# Changing a minibinder against a DUF1491 protein

The target is a DUF1491 domain-containing protein from Methyloligella.

Target sequence: MTRLKSELWVRAYMWRLEGEGVPTVIVRRGNTEAGAIYILINRLDRTVRLFGPAPAGLAEAAGERSFVALFEGRFVPEIDANERLMREAEFDPDLWVVEAEDRAGRHFLEDWLADDAGF

Starting binder: SLREKVLEYAEKMIKELREKIKSNSPKVIRKARRALGEFVDAFLEFIEKSGEYDDEMEDILLEILDLAFDMGDPEVAKKIWDFLVKIAKRLQ

Predicted structure:
Amino acid sequence: MTRLKSELWVRAYMWRLEGEGVPTVIVRRGNTEAGAIYILINRLDRTVRLFGPAPAGLAEAAGERSFVALFEGRFVPEIDANERLMREAEFDPDLWVVEAEDRAGRHFLEDWLADDAGF
Amino acid sequence: SLREKVLEYAEKMIKELREKIKSNSPKVIRKARRALGEFVDAFLEFIEKSGEYDDEMEDILLEILDLAFDMGDPEVAKKIWDFLVKIAKRLQ
Repeated sequence: MTRLKSELWVRAYMWRLEGEGVPTVIVRRGNTEAGAIYILINRLDRTVRLFGPAPAGLAEAAGERSFVALFEGRFVPEIDANERLMREAEFDPDLWVVEAEDRAGRHFLEDWLADDAGF
Repeated sequence: SLREKVLEYAEKMIKELREKIKSNSPKVIRKARRALGEFVDAFLEFIEKSGEYDDEMEDILLEILDLAFDMGDPEVAKKIWDFLVKIAKRLQ
């Protein structure tokens, strides 16, 4: 087995951010082995960035557990991100949602990004 | 085998540290944090050098994260995070 378990990745991410003073919470708990992972970055100004798993074609070169920024990497109103996540969960009930709160909008996903929009 | 010995040691170490973190002694807790850090360094080095990354190794990493949480030790979490970045690149 050479795959990263979703729970290991999520737990390591949350504690990595906690060590930087960025609180995190599991908004939705997914499948421990292979659940798709979505990350919300909340700037505490009613806007968020949303990251999700890279699509298969783009992920091929980017590696294990790669991410893309949705909405072209923009901070969008929370309601828009939540509506997108509700649609995703209708098709994939096994997904995870983790939310981080940081006024500077730090995401700590640089090593995992499959495209430029997430930087 | 060396793999079996590493797993047996990891289970023993985790069990011992879970008991030590119940202590009211700051000195015992500080020693437990140091021991966890040293164990994590050795365990991650073993995986990197042997290439033996599998479900049992991931289960041990999850137990280590639980201990680090209970101890309030963010440095162990950073070590595991940096390791995950490395191992994901090896899968490419």

Every structure and binding outcome here is a computed prediction, not an experimental measurement.

## Variant 1

Ala77→Asn, Leu84→Arg and Gln92→Val, in the binder's helix 4 and tail, sharply decrease predicted affinity. In the starting design, the first running best, these residues meet the target's Trp15, Leu8 and Trp112, and Gly63, respectively. The variant cannot be placed reliably. Arginine's charge plausibly suits the nonpolar Leu8 and Trp112 poorly, though it is not tested alone.

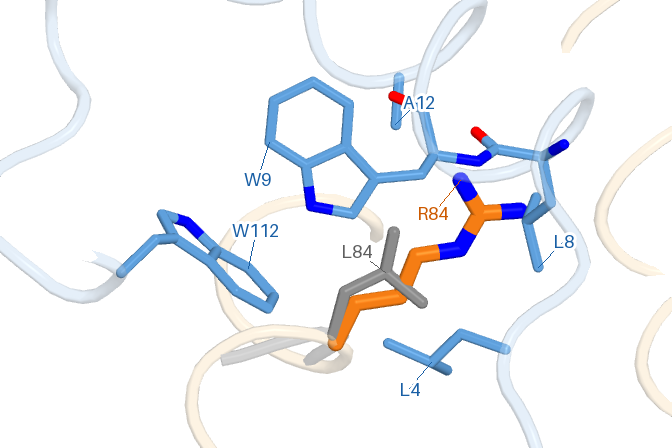
Leu84→Arg overlaid on the earlier pose near target Leu8 and Trp112, with the old side chain gray, the new one orange and target residues blue. Throughout, dashed lines are the polar contacts of just the one model drawn; some don't hold up in repeat predictions, and the text doesn't count them.

## Variant 2

Leu62→Gly in helix 3, with Ile80→Ser and Trp81→Asp in helix 4, is computed to be highly unfavorable. Leu62 normally lies against the target's Glu7, Leu8 and Arg11, while Trp81 spans target Trp9, Ala12, Tyr13, Arg16 and Trp112. Ile80 only grazes target Ala12. No dependable binding mode remains, probably because so much hydrophobic surface is gone.

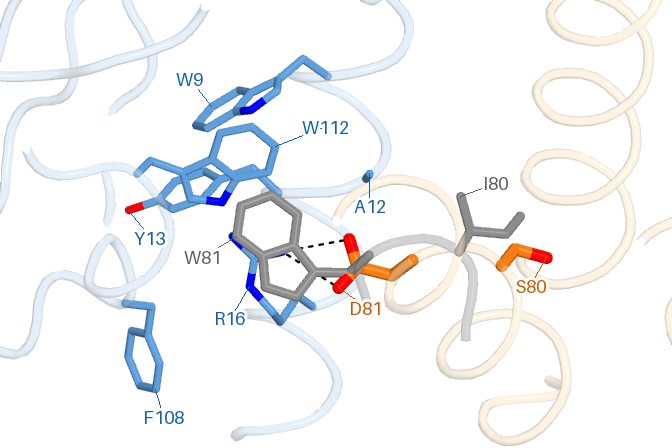
Trp81→Asp and Ile80→Ser near target Trp9, Ala12, Tyr13 and Trp112.

## Variant 3

With Phe69→Arg in helix 3, Ala77→Glu and Leu84→Phe, the modelled interface deteriorates badly. Phe69 and Ala77 both touch the target's Trp15, and both become charged, while a bulkier ring replaces the leucine beside target Leu8 and Trp112. The placement is too uncertain to separate these effects.

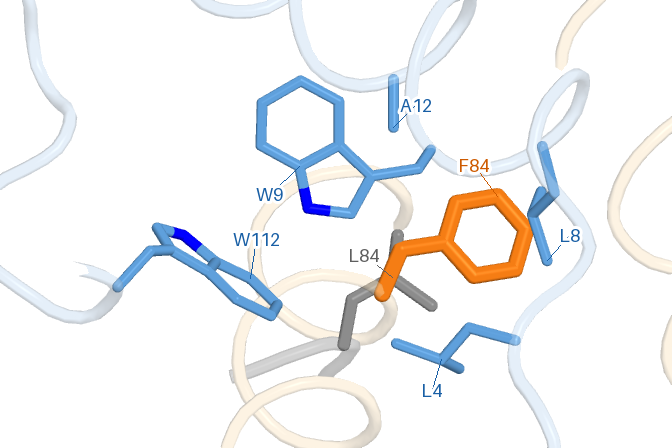
Leu84→Phe superimposed on the earlier pose beside target Leu8, Trp9 and Trp112.

## Variant 4

Glu58→Val alone, in helix 3, is expected to hurt greatly. The glutamate hydrogen-bonds to the backbone of target Lys5 and rests against Lys5 and Leu8. Valine is short, has no polar tip and is less comfortable in a helix. The variant finds no trustworthy orientation, suggesting that this position needs reach and hydrogen bonding.

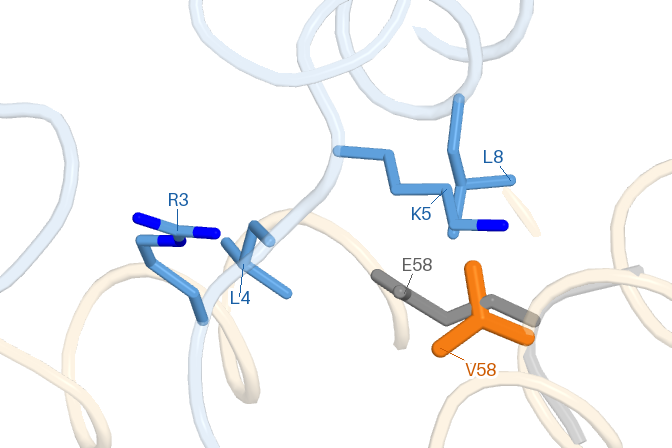
Glu58→Val overlaid on the earlier pose near target Leu4, Lys5 and Leu8.

## Variant 5

Predicted affinity decreases steeply with Glu58→Lys, Leu62→Ala and Leu84→Ala, and the complex is again unresolved. All three original side chains touch the target's Leu8. The alanines would leave it less covered, and the lysine would bring positive charge toward target Lys5.

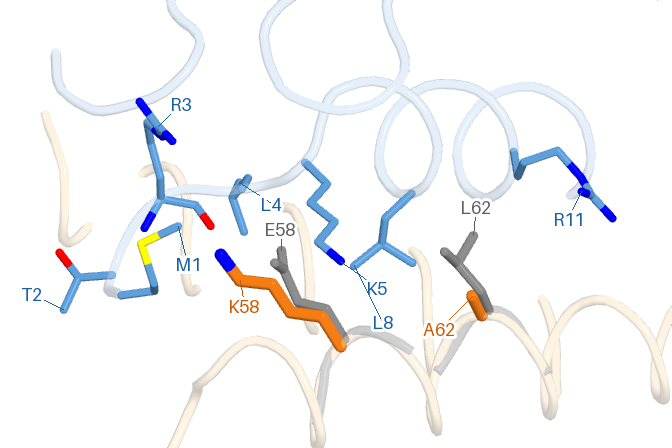
Glu58→Lys and Leu62→Ala superimposed on the earlier pose by target Lys5, Leu8 and Arg11.

## Variant 6

Leu62→Val, Leu65→Glu and Phe69→Ile, all along helix 3, are computed to be strongly unfavorable. Val62 hardly reaches the target's Leu8 and Arg11. Glu65 forms a salt bridge with Arg11 and meets Leu8, but gives up the leucine's contact with target Ala12. Ile69 stays on target Trp15, while binder Lys78 leaves target Arg16. The new ion pair apparently cannot make up for weaker nonpolar packing.

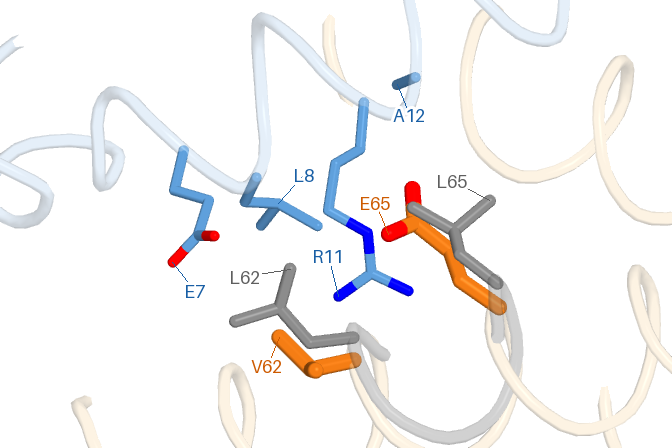
Leu65→Glu and Leu62→Val facing target Leu8, Arg11 and Ala12.

## Variant 7

Trp81→Leu decreases predicted affinity. Leucine reaches the same target residues, Trp9, Ala12, Tyr13, Arg16 and Trp112, and the binder even gains contacts elsewhere, including a backbone hydrogen bond from Asp73 to target Trp15. The contacts alone therefore do not explain the loss. The broad indole probably fills this aromatic patch better.

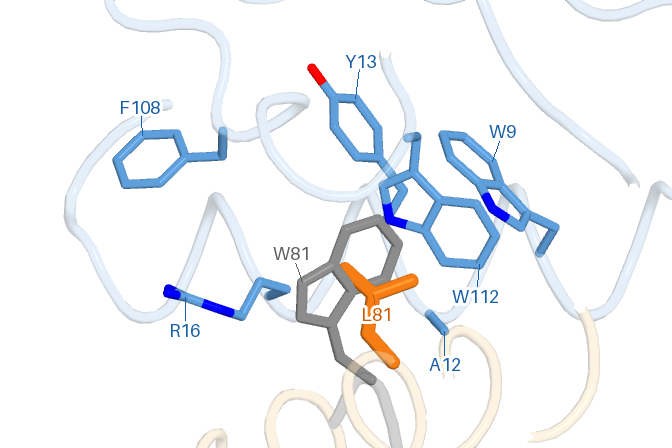
Trp81→Leu among target Trp9, Tyr13, Arg16 and Trp112.

## Variant 8

With Gly72→Asn in the loop before helix 4, and Pro74→Lys and Ala77→Gly within that helix, the modelled interface improves. Pro74 only skimmed the target's Gly19, whereas Lys74 lies against both Gly19 and Trp15. Asn72 and Gly77 touch Trp15 lightly, and binder Asp73 gains a backbone hydrogen bond to it. Lysine's long methylene chain suits an indole, and glycine may let the loop draw closer, though neither is isolated. All three changes enter the running best.

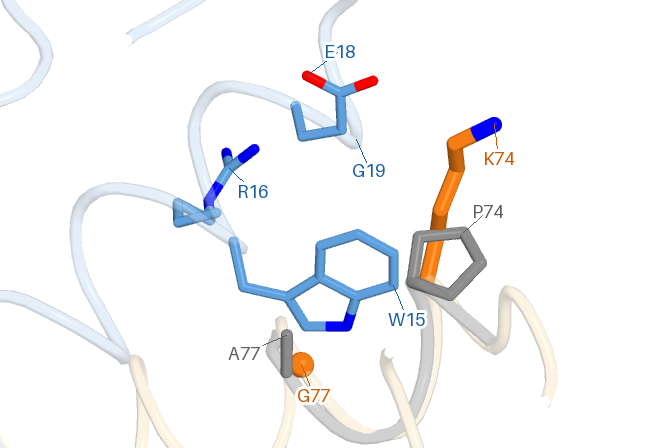
Pro74→Lys and Ala77→Gly around target Trp15, Glu18 and Gly19.

## Variant 9

Leu62→Tyr, Gly77→Gln and Leu91→Ile are expected to hurt considerably. Tyr62 hydrogen-bonds to the target's Glu7 and Arg11 but abandons Leu8. Gln77 makes little contact with target Trp15, and Asp73 loses its bond there. Near the end of helix 4, Ile91 lets go of target Met1, Arg3 and Leu4. The added polar contacts seem insufficient compensation.

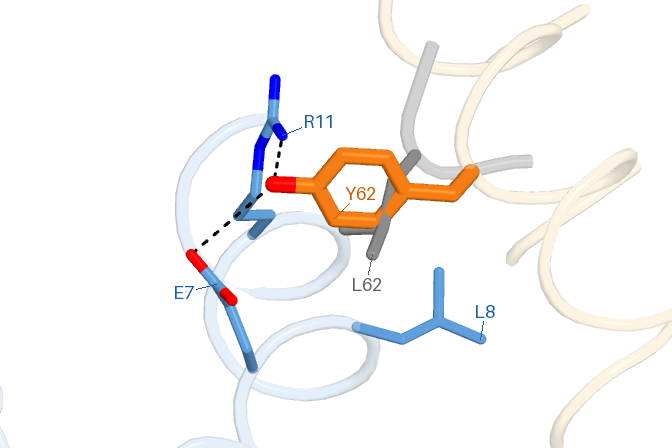
Leu62→Tyr beside target Glu7, Leu8 and Arg11.

## Variant 10

Ala88→Asn, late in helix 4, increases predicted affinity. Asparagine retains alanine's contacts with the target's Glu64 and Trp112, reaches Leu4, and hydrogen-bonds to the backbone of target Arg65. A short amide is a natural partner for exposed loop backbone, which probably explains the gain. Asn88 joins the running best.

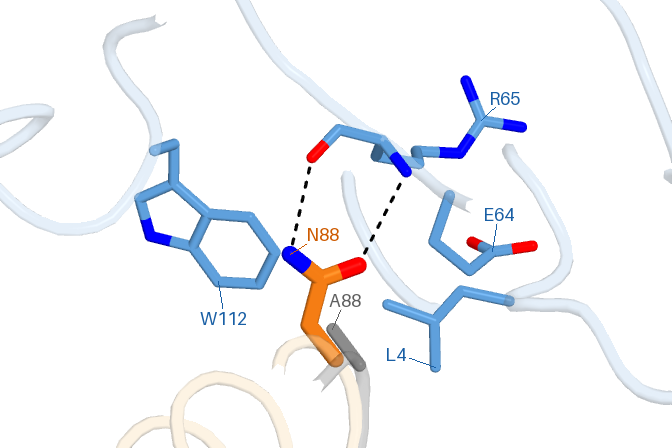
Ala88→Asn with target Leu4, Glu64, Arg65 and Trp112.

## Variant 11

The modelled interface deteriorates severely with Tyr53→Asn, in the loop before helix 3, plus Glu58→Leu and Leu62→Val. Asn53 loses the ring's contact with target Leu4. Leu58 cannot hydrogen-bond to the backbone of target Lys5 and only brushes its surroundings. Val62 keeps target Leu8 but loses Glu7 and Arg11. The hold on the target's N-terminal region loosens throughout.

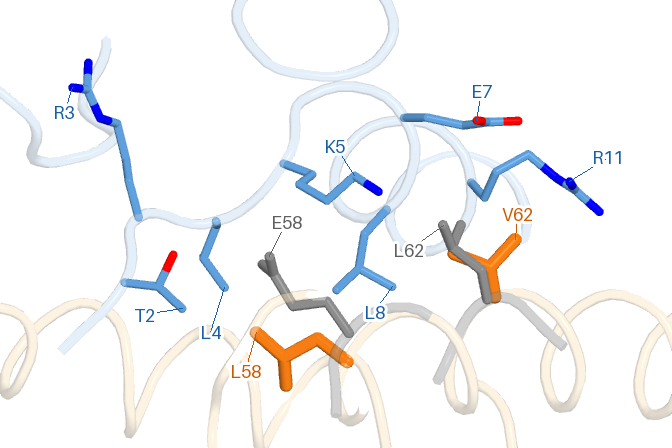
Glu58→Leu and Leu62→Val near target Leu4, Lys5, Leu8 and Arg11.

## Variant 12

Tyr53→Phe, Glu58→Gln and Phe69→Lys are computed to be favorable. Phe53 keeps a ring against the target's Leu4, and Lys69 takes over the contact with Trp15. Gln58 preserves glutamate's packing and hydrogen-bonds to the backbone of target Arg3 as well as Lys5, as an amide that both donates and accepts can do. That may drive the gain, although the changes are not separated. Despite contacts lost between binder Asn88 and Leu91 and the target's N-terminus, this becomes the running best.

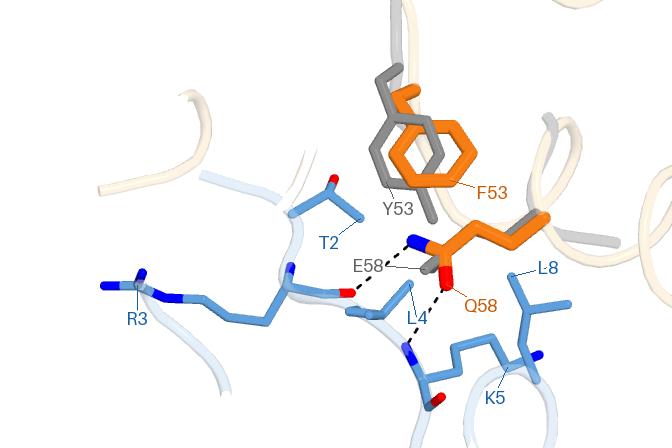
Glu58→Gln and Tyr53→Phe alongside target Arg3, Leu4 and Lys5.

## Variant 13

Asp54→Asn, Asp66→Thr and Gln92→Phe leave predicted affinity essentially unchanged. Loop position 54 still just grazes target Thr2. Helix 3 loses Asp66's salt bridge with target Arg11, and the tail loses Gln92's hydrogen bond to the backbone of target Glu60. Those links may be dispensable, or offset as binder Phe53 meets target Leu8 and binder Lys78 meets target Arg16. The changes are not kept.

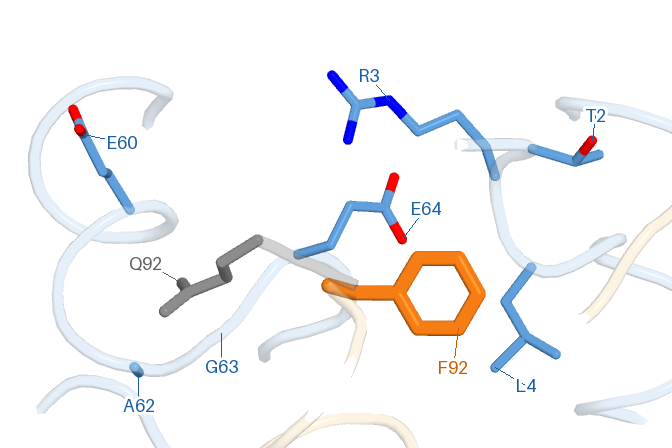
Gln92→Phe near target Glu60, Gly63 and Glu64.

## Variant 14

Met13→Lys is computed to be about neutral. Neither side chain at this helix 1 position makes lasting contact with the target, so the added charge has no evident partner there. The running best keeps methionine.

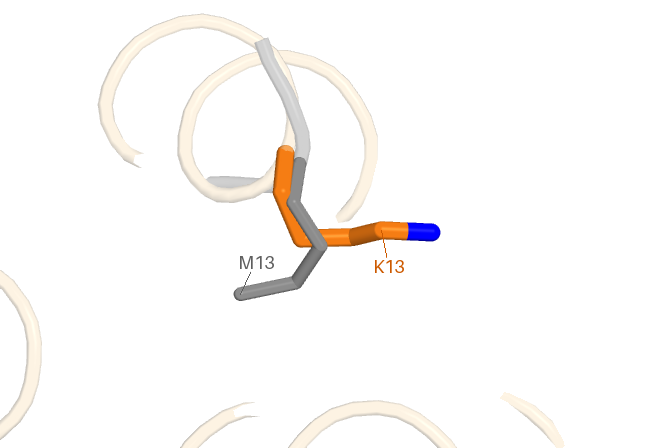
Met13→Lys, with no target residue near enough to show.

## Variant 15

Leu62→Ser, Leu65→Glu and Gln92→Leu greatly decrease predicted affinity. Ser62 retains only a faint contact with target Leu8. Glu65 stays against target Arg11 and trades packing on Ala12 for a hydrogen bond to its backbone. Leu92 drops the bond to target Glu60, and Asp73 its bond to target Trp15. Since variant 13 tolerated losing Gln92, the polar replacements in helix 3 are the likelier cause.

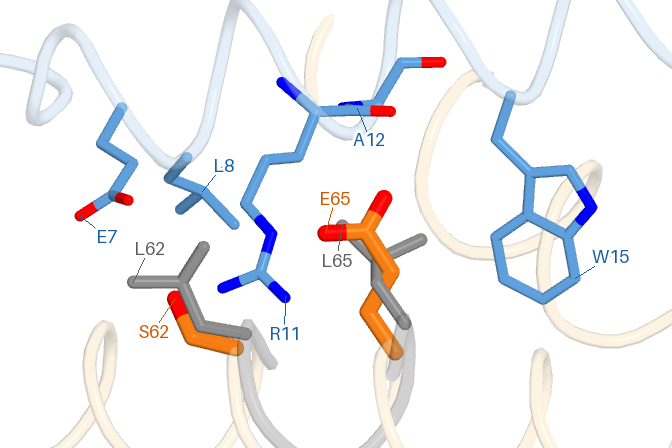
Leu65→Glu and Leu62→Ser opposite target Leu8, Arg11 and Ala12.

## Variant 16

Lys69→Trp, Lys74→Phe and Leu84→Pro are expected to hurt substantially. Both aromatic rings meet the target's Trp15, but position 74 loses Glu18 and Gly19, and Asp73's hydrogen bond disappears. Pro84 exchanges target Leu8 for Leu4. Proline may also distort helix 4, consistent with binder Trp81 parting from target Trp9.

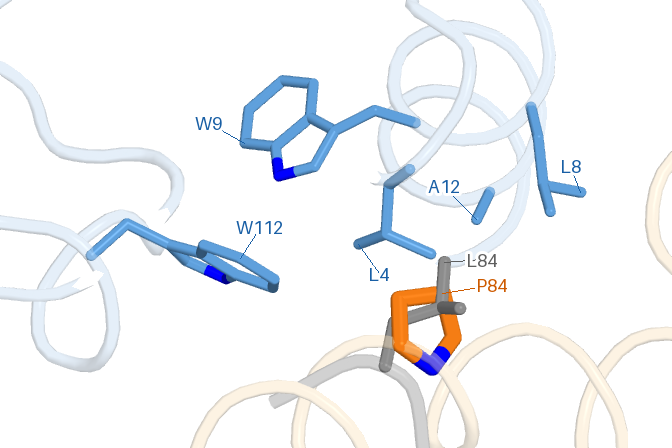
Leu84→Pro near target Leu4, Leu8, Trp9 and Trp112.

## Variant 17

With Lys74→Arg, Asn88→Leu and Lys89→Glu, all in helix 4, the modelled interface deteriorates. Leucine cannot reproduce Asn88's hydrogen bond to target Arg65, and Lys89's slight contact with target Asp111 gives way to a like charge. The binder settles differently: none of the new residues holds the target, and binder Arg33 and Leu36 now meet target Trp15. That rearrangement obscures each change's contribution.

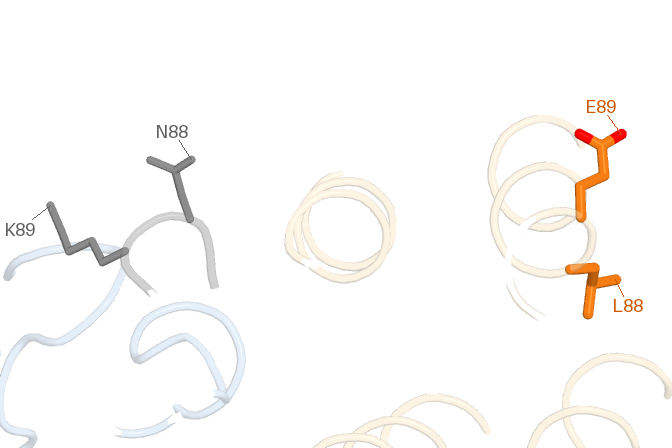
Asn88→Leu and Lys89→Glu, with the old binder laid onto the new pose and no target residue close enough to draw.

## Variant 18

Asp73→Thr, Lys74→Ile and Ile80→Gly are computed to be very unfavorable. Position 73 loses its backbone bond to target Trp15, and position 74 its contacts with Trp15, Glu18 and Gly19. The binder again reorients to present Arg33 and Leu36 to target Trp15, while Phe53 and Leu65 lose their partners. Branched residues at the start of helix 4 and another glycine within it may unsettle the binding surface.

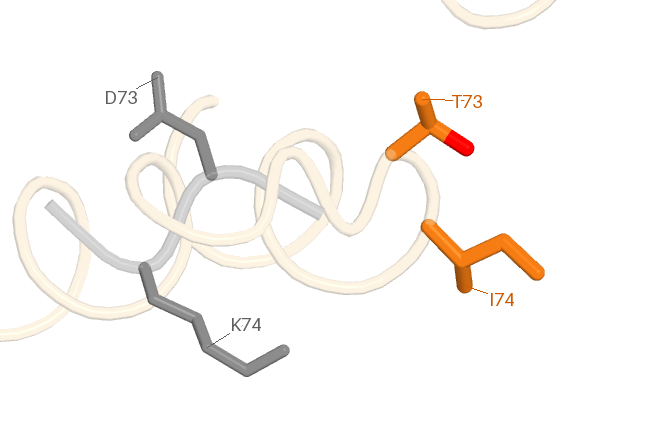
Lys74→Ile and Asp73→Thr, with the old binder superimposed on the new pose and no target residue within drawing range.

## What this target wants

The best design is variant 12, carrying Tyr53→Phe, Glu58→Gln, Phe69→Lys, Gly72→Asn, Pro74→Lys, Ala77→Gly and Ala88→Asn. Its predicted binding is far better than the start's, and its interface is modelled with confidence.

Final binder: SLREKVLEYAEKMIKELREKIKSNSPKVIRKARRALGEFVDAFLEFIEKSGEFDDEMQDILLEILDLAKDMNDKEVGKKIWDFLVKINKRLQ

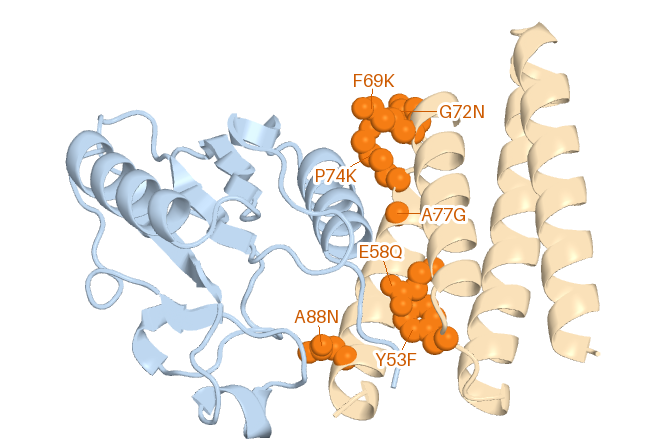
The final complex, with the target pale blue, the binder pale orange and side chains that differ from the start as orange spheres.

The predictions favor a hydrophobic center on binder helices 3 and 4: leucines at 61, 62, 65 and 84 covering the target's Leu8, Arg11, Ala12 and Trp112, and tryptophan at 81 against target Trp9, Tyr13 and Trp112. Around this center, they favor amides that reach target backbone, with Gln58 at Arg3 and Lys5, and Asn88 at Arg65. A ring at binder position 53 covers target Leu4. Target Trp15 is well served by binder Lys69, Lys74 and the Asp73 backbone, with a small residue at 77.

The predictions disfavor aliphatic residues at 58, a smaller side chain at 81, and polar or shortened replacements for Leu62, Leu65 and Leu84, although those leucines were only changed in combinations. Binder positions 13, 54, 66 and 92 look more forgiving. A new salt bridge or hydrogen bond is not expected to pay for lost packing at the center.